# Designing a minibinder for ribosomal protein uL29

The target is large ribosomal subunit protein uL29 from Succinivibrionaceae.

Target sequence: MFVSELNNKSVEELNTELANLLRQQFNQKLMLKTGSLKDVSVLKKTRRDIARVKLVLAQLSSKKDGE

Starting binder: SEGMTPEEKERHSKELFAMIADTVNTLYMMLGTGANPYVVEGNYNQLFNMFLRQDIANKDLKRRARELLEEAKRRIEEAKRALAAQ

Backbone model:
Amino acid sequence: MFVSELNNKSVEELNTELANLLRQQFNQKLMLKTGSLKDVSVLKKTRRDIARVKLVLAQLSSKKDGE
Amino acid sequence: SEGMTPEEKERHSKELFAMIADTVNTLYMMLGTGANPYVVEGNYNQLFNMFLRQDIANKDLKRRARELLEEAKRRIEEAKRALAAQ
Repeated sequence: MFVSELNNKSVEELNTELANLLRQQFNQKLMLKTGSLKDVSVLKKTRRDIARVKLVLAQLSSKKDGE
Repeated sequence: SEGMTPEEKERHSKELFAMIADTVNTLYMMLGTGANPYVVEGNYNQLFNMFLRQDIANKDLKRRARELLEEAKRRIEEAKRALAAQ
């Protein structure tokens, strides 16, 4: 996902996206430990997406405080 | 398991404990987003079942992992009560 796609979302929408990504990460970690997940690159992508959503949430918090 | 050296058993115990601790942290992050605690409970149950099946050989790490899981369960139950009070 791209940061530009996230910049038009509300805090509520971003928290929903973050919850979905965290659930995805949980499932990937569990599948990795049980041997069901063979391609670890999906873990890296999920971590990146989580970091991007968190970044946008932090930016929205700074904007609100600065205005 | 009968083919594992003591060093391999200890490494495996540490890996399982670290994974459980990291994954419990993910459950807490889900709760922090406002996720439905009944959905988070489903993920918790998957983790608890894995803990039971994998059986951590190091008894101290097993006890510590169980304590983390019990605390996670308490937090999920608290979130359910908070939801019911809405």

All structures and binding outcomes here are computed, and only experiments could confirm them.

## The binder's first helix

What's the verdict on M19F? Very favourable: predicted binding improves greatly. On the binder's first helix, M19 rests against target K33 alone, whereas F19 reaches target K29, L30 and K33. The ring probably suits the nonpolar surface formed by the leucine and the two lysine stems. Elsewhere, binder N43 gains a hydrogen bond to target N27, while binder L16 and Q46 lose some packing. This variant becomes the template, the design on which new replacements are made.

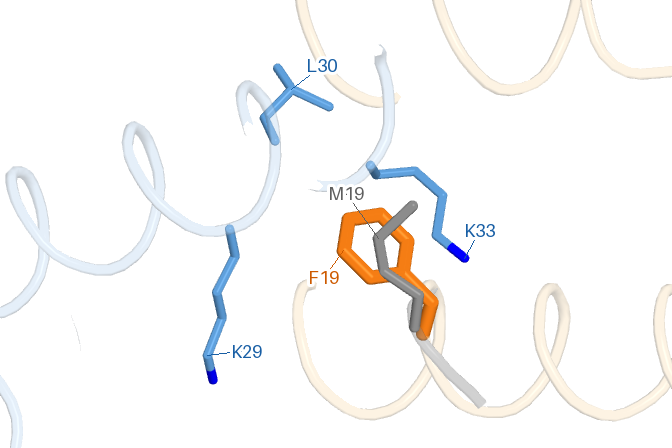
M19F beside target K29, L30 and K33, with the old side chain in gray, the new one in orange and target residues in blue. In every panel, a dashed line is a polar contact in that particular model; only those that persist from model to model count as bonds in the text.

Is F19D/D22Y expected to keep, gain or lose binding? It is likely to lose a great deal. Binder D19 forms a salt bridge with target K33 but gives up K29 and L30. Binder Y22 packs against target Q25 and K29 and hydrogen-bonds to Q25, at the cost of the salt bridge from binder D22 to target K29. Either replacement could be responsible, and neither is kept.

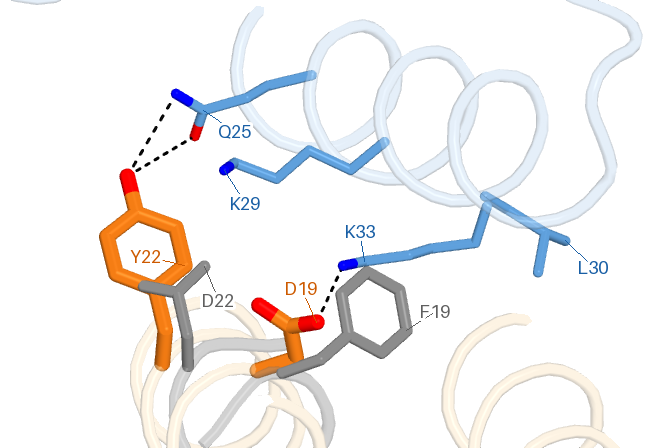
F19D/D22Y with target Q25, K29, L30 and K33.

Quick check on T33M: gain, loss or wash? A large predicted loss. Binder T33, at the end of the first helix, touches target L18 and A19, but methionine retains only L18. Binder M30 also slips off target F26. A longer, more hydrophobic side chain apparently does not ensure a closer fit.

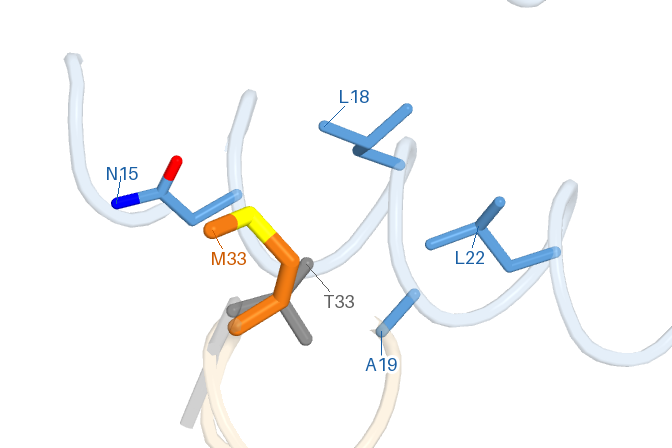
T33M near target N15, L18, A19 and L22.

## Across the two contacting helices

If only improvements are worth making, does F19Y/L47I qualify? It doesn't; predicted binding is flat. Binder Y19 covers target K29, L30 and K33 as phenylalanine does, and I47, on the binder's second helix, keeps leucine's contact with target F26. Several neighbouring contacts change, but both replacements seem to preserve the chemistry that matters. The template still carries only M19F.

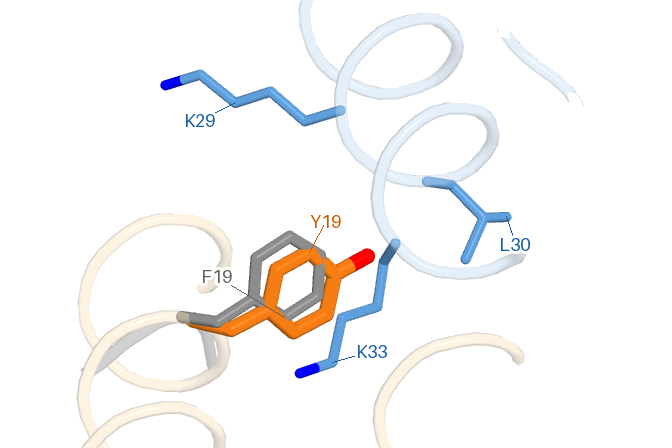
F19Y against target K29, L30 and K33.

True or false: T33Y/M50F and the template bind about equally? False; the variant is predicted to bind better. Binder Y33 keeps target L18 and A19 and adds L22. On the binder's second helix, M50 touches only target L30, while F50 spans L30, K33 and T34. The rings extend the packing at opposite ends of the interface, though this round cannot divide the credit. The template is now M19F/T33Y/M50F.

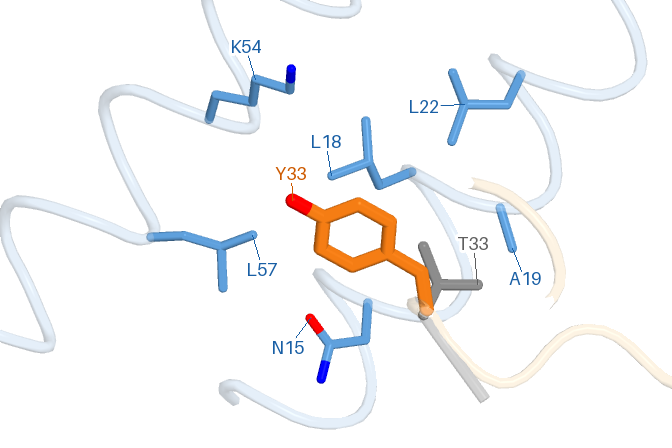
T33Y among target N15, L18, A19, L22, K54 and L57.

## Around target F26 and L30

What's the verdict on T23L/N43Q? Neutral, with modelled binding about unchanged. Binder L23 adds target K29 and L30 to threonine's contact with F26. Binder Q43 still lies against target R23 and F26 and hydrogen-bonds to N27, but lacks asparagine's bond to R23. The effects may cancel, or both may be small. The template stays.

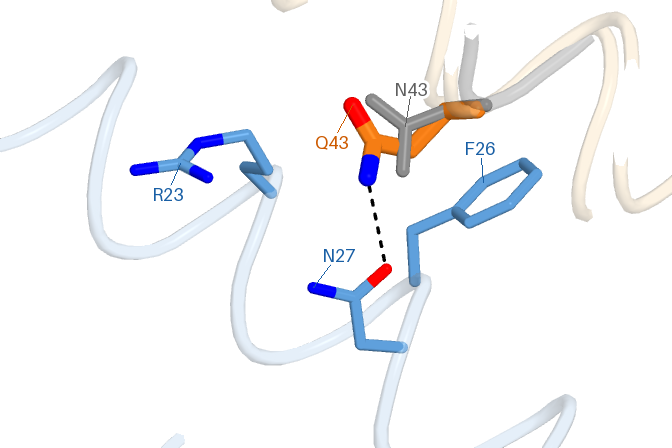
N43Q beside target R23, F26 and N27.

Should we expect T26K to keep, gain or lose binding? It is likely to lose binding. Binder T26 sits against target L22, whereas the lysine lies along target Q25, F26 and K29. The salt bridge between binder D22 and target K29 disappears, plausibly because the new positive charge disturbs that pair.

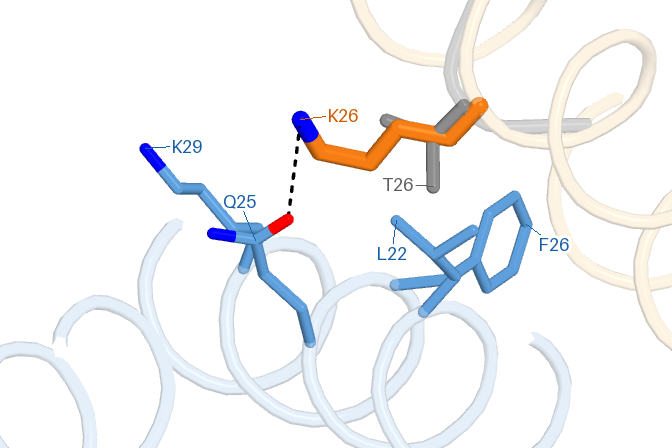
T26K with target L22, Q25, F26 and K29.

Is F19E/T23I a gain, a loss or a wash? A heavy loss in predicted binding. Binder E19 makes a salt bridge with target K33 but leaves K29 and L30, while binder I23 keeps target F26 and adds K29. Neither replacement is tested alone, but the resemblance to the F19D round suggests that a charge pair cannot make up for the ring.

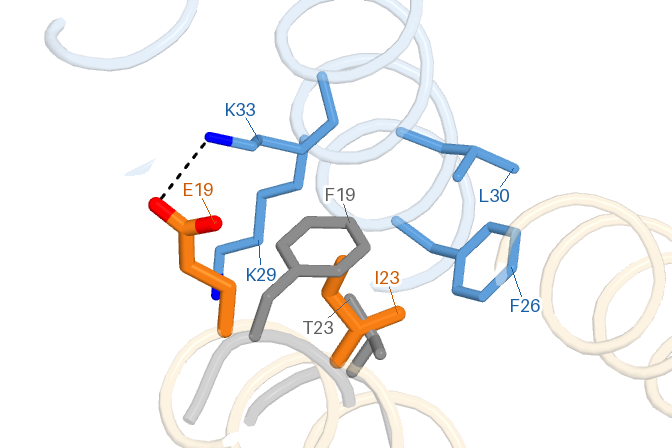
F19E/T23I facing target F26, K29, L30 and K33.

With a budget only for stronger binders, does F19S qualify? It doesn't; computed binding falls sharply. Serine retains only target K33 of the ring's partners. Binder N43 also loses hold of target R23, although binder T26 gains a hydrogen bond to target K29. This single replacement ties the loss to position 19, where serine is probably too small and polar to cover the patch.

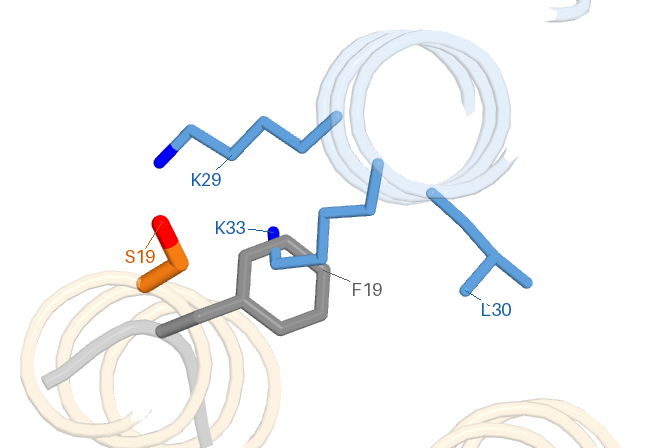
F19S beside target K29, L30 and K33.

N43Y/F50H binds about as well as the template: true or false? False; it is predicted to bind far worse. Binder Y43 stays against target R23 and F26 but forfeits the hydrogen bonds to R23 and N27. Binder H50 keeps target L30 and loses K33 and T34. Binder T26 and Y33 also come away from target L22, so the damage cannot be assigned to one site.

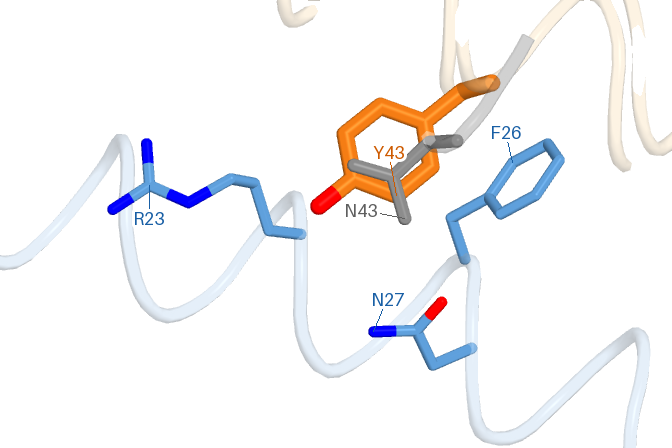
N43Y with target R23, F26 and N27.

## Around target L22

How does Y33F fare? It is neutral, with predicted binding about the same. Binder F33 holds target L18 and L22 while dropping A19. Tyrosine's hydroxyl therefore looks dispensable, as does the A19 contact when a ring reaches L22. The template keeps Y33.

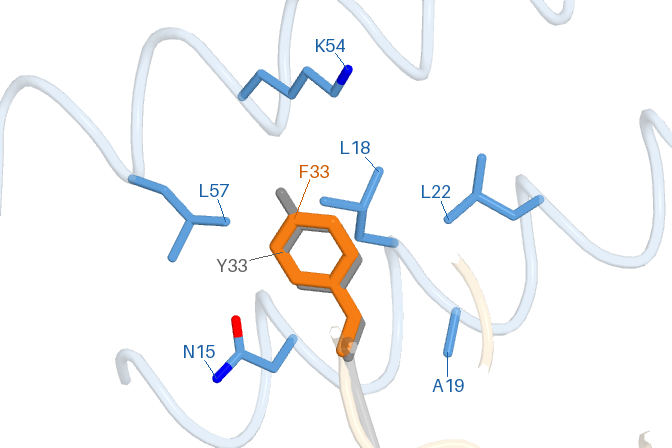
Y33F among target N15, L18, A19, L22, K54 and L57.

Would M30Y/N43V be expected to keep, gain or lose binding? A large loss is likely. Binder M30 touches target L22 and R23, but tyrosine keeps only L22. Binder V43 retains target F26, yet its side chain cannot hydrogen-bond to R23 or N27. The whole binder shifts, and its T26, L27 and M29 lose their packing. Releasing target R23 at both positions may contribute.

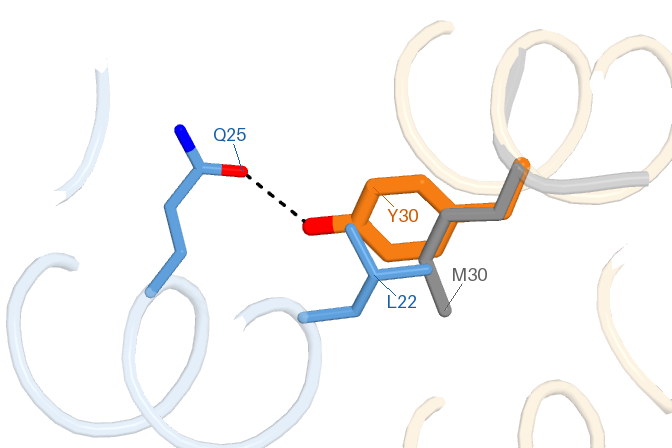
M30Y near target L22 and Q25, with the old binder laid onto the new pose.

Quick check on M29K/R66E: gain, loss or wash? A predicted wash. The binder's new lysine touches target L22 as methionine does, presumably through its hydrocarbon stem. Position 66, on the binder's third helix, makes no lasting contact with the target with either charge. Neither replacement is carried forward.

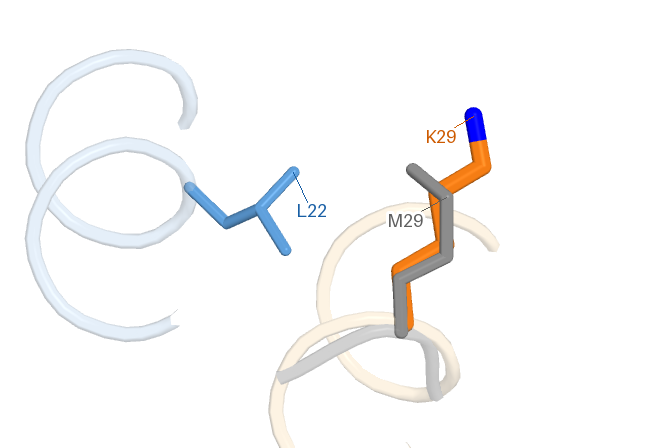
Binder replacement M29K beside target L22.

## The rim and the centre

Does R53Q earn a place if binding must improve? It doesn't; computed binding is level. Binder R53, on the second helix, only grazes target T34, and glutamine finds no consistent partner. There seems to be little to lose at this edge.

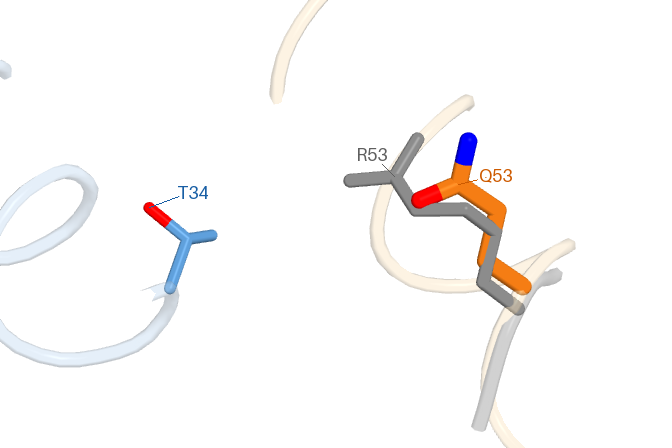
R53Q near target T34.

True or false: F19I/T26V roughly matches the template? False; its predicted binding is far weaker. In the template, binder F19 covers target K29, L30 and K33, and binder T26 meets target L22. The variant cannot be placed reliably on the target, so there are no new contacts to explain the result.

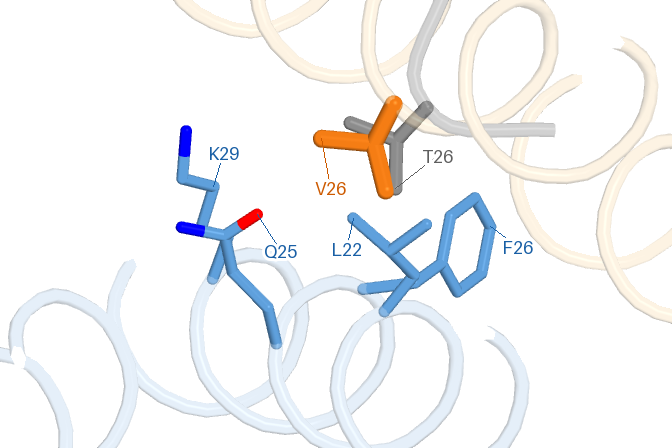
T26V with target L22, Q25, F26 and K29.

What's the verdict on F19N? Unfavourable, with much weaker predicted binding. Like serine, binder N19 touches target K33 but neither K29 nor L30, and binder N43 again separates from target R23. The repeated pattern supports the inference that this patch needs a broad nonpolar face.

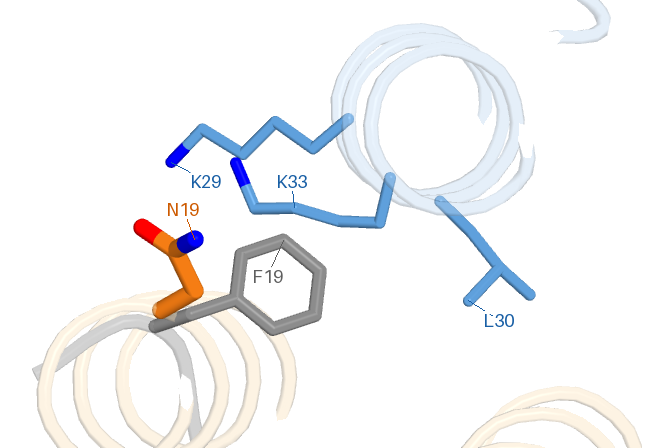
F19N facing target K29, L30 and K33.

Is A35F/N43Q likely to keep, gain or lose binding? It is expected to lose much of it. Binder A35, in the loop between the contacting helices, just brushes target A19, while phenylalanine presses against A19 and R23. Binder Q43 hydrogen-bonds to target N27 and the backbone of R23, and binder T26 leaves target L22. Because N43Q is tolerated alongside T23L, suspicion falls on the bulky loop residue, but the contacts do not clearly explain the loss.

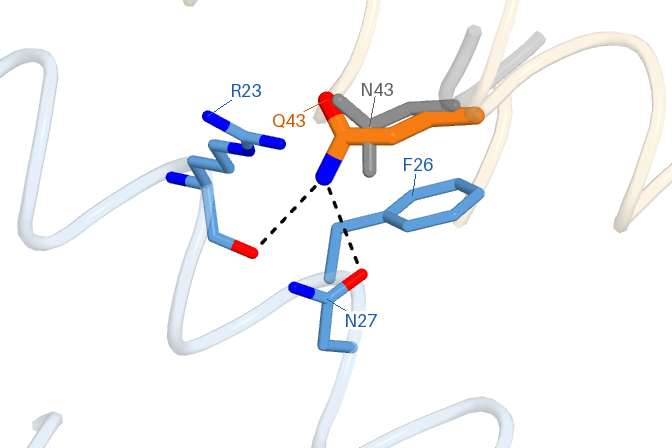
N43Q against target R23, F26 and N27.

Gain, loss or wash for F50W? A wash, as modelled. Binder W50 keeps target L30 and K33 and lets go of T34. The larger ring appears to fit without adding anything, so F50 remains in the template.

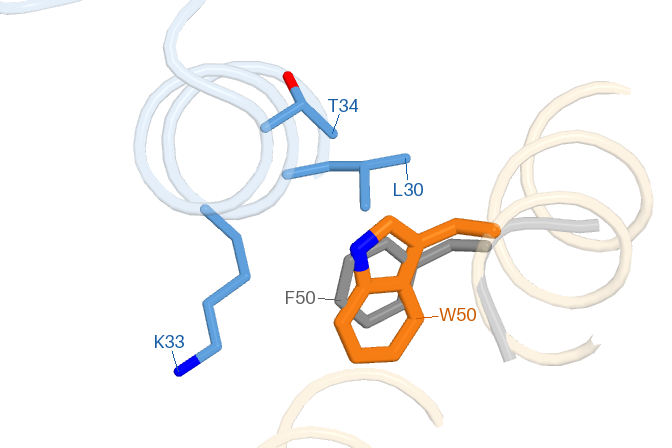
F50W beside target L30, K33 and T34.

If the budget covers only gains, does L16M/T26I qualify? It doesn't; expected binding is flat. Binder M16 settles against target K33, which leucine hardly reaches. Binder I26 keeps target L22 and adds Q25, F26 and K29. More contact does not always bring a better prediction, and the template is unchanged.

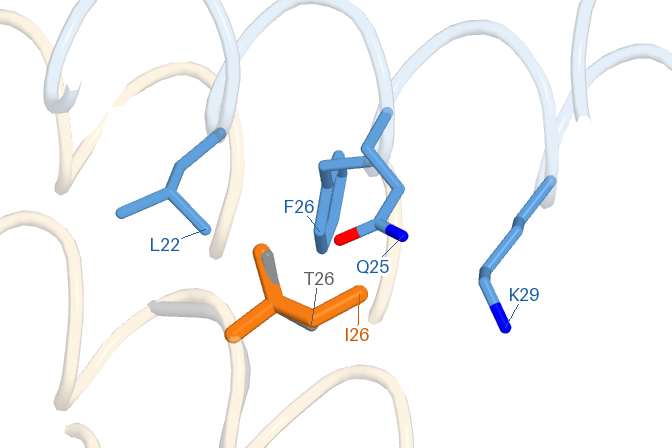
T26I among target L22, Q25, F26 and K29.

## The whole interface

The best design overall is M19F/T33Y/M50F, predicted to bind far better than the start and with a confidently modelled interface.

Its sequence: SEGMTPEEKERHSKELFAFIADTVNTLYMMLGYGANPYVVEGNYNQLFNFFLRQDIANKDLKRRARELLEEAKRRIEEAKRALAAQ

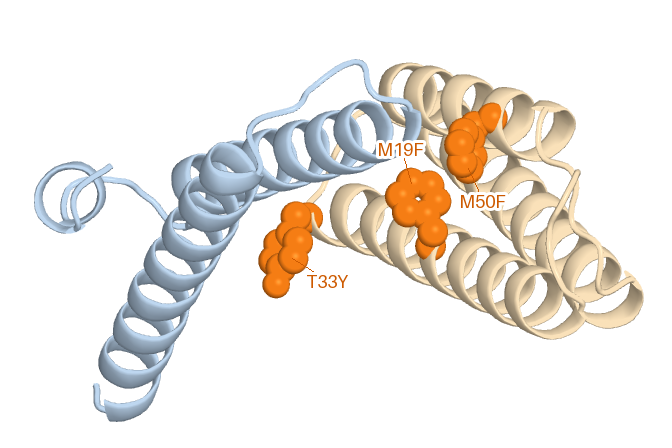
The final complex, with the target in pale blue, the binder in pale orange and the side chains that differ from the start as orange spheres.

The predictions favour aromatic rings at both ends of the contact surface. The clearest case is binder position 19, where phenylalanine covers target K29, L30 and K33, and tyrosine appears to serve too. Nearby, binder position 50 takes phenylalanine or tryptophan against target L30 and K33. At the other end, binder position 33 takes tyrosine or phenylalanine against target L18 and L22. The benefit of rings at 33 and 50 is seen only as a pair.

Between these ends, the favoured design places binder T23 and L27 and the second helix's L47 against target F26, binder T26, M29 and M30 against target L22, and binder V39 against target R23. Binder D22 supplies a salt bridge to target K29, and the amide of binder N43 hydrogen-bonds to target R23 and N27.

On the binder, the predictions argue against small polar residues at 19, methionine at 33 and lysine at 26. Paired replacements also cast doubt, less directly, on acids or isoleucine at 19, tyrosine at 22 or 30, phenylalanine at 35, histidine at 50 and removal of the amide at 43. What they favour is broad aromatic packing on the target's leucines and lysine stems, with the central packing and polar contacts preserved.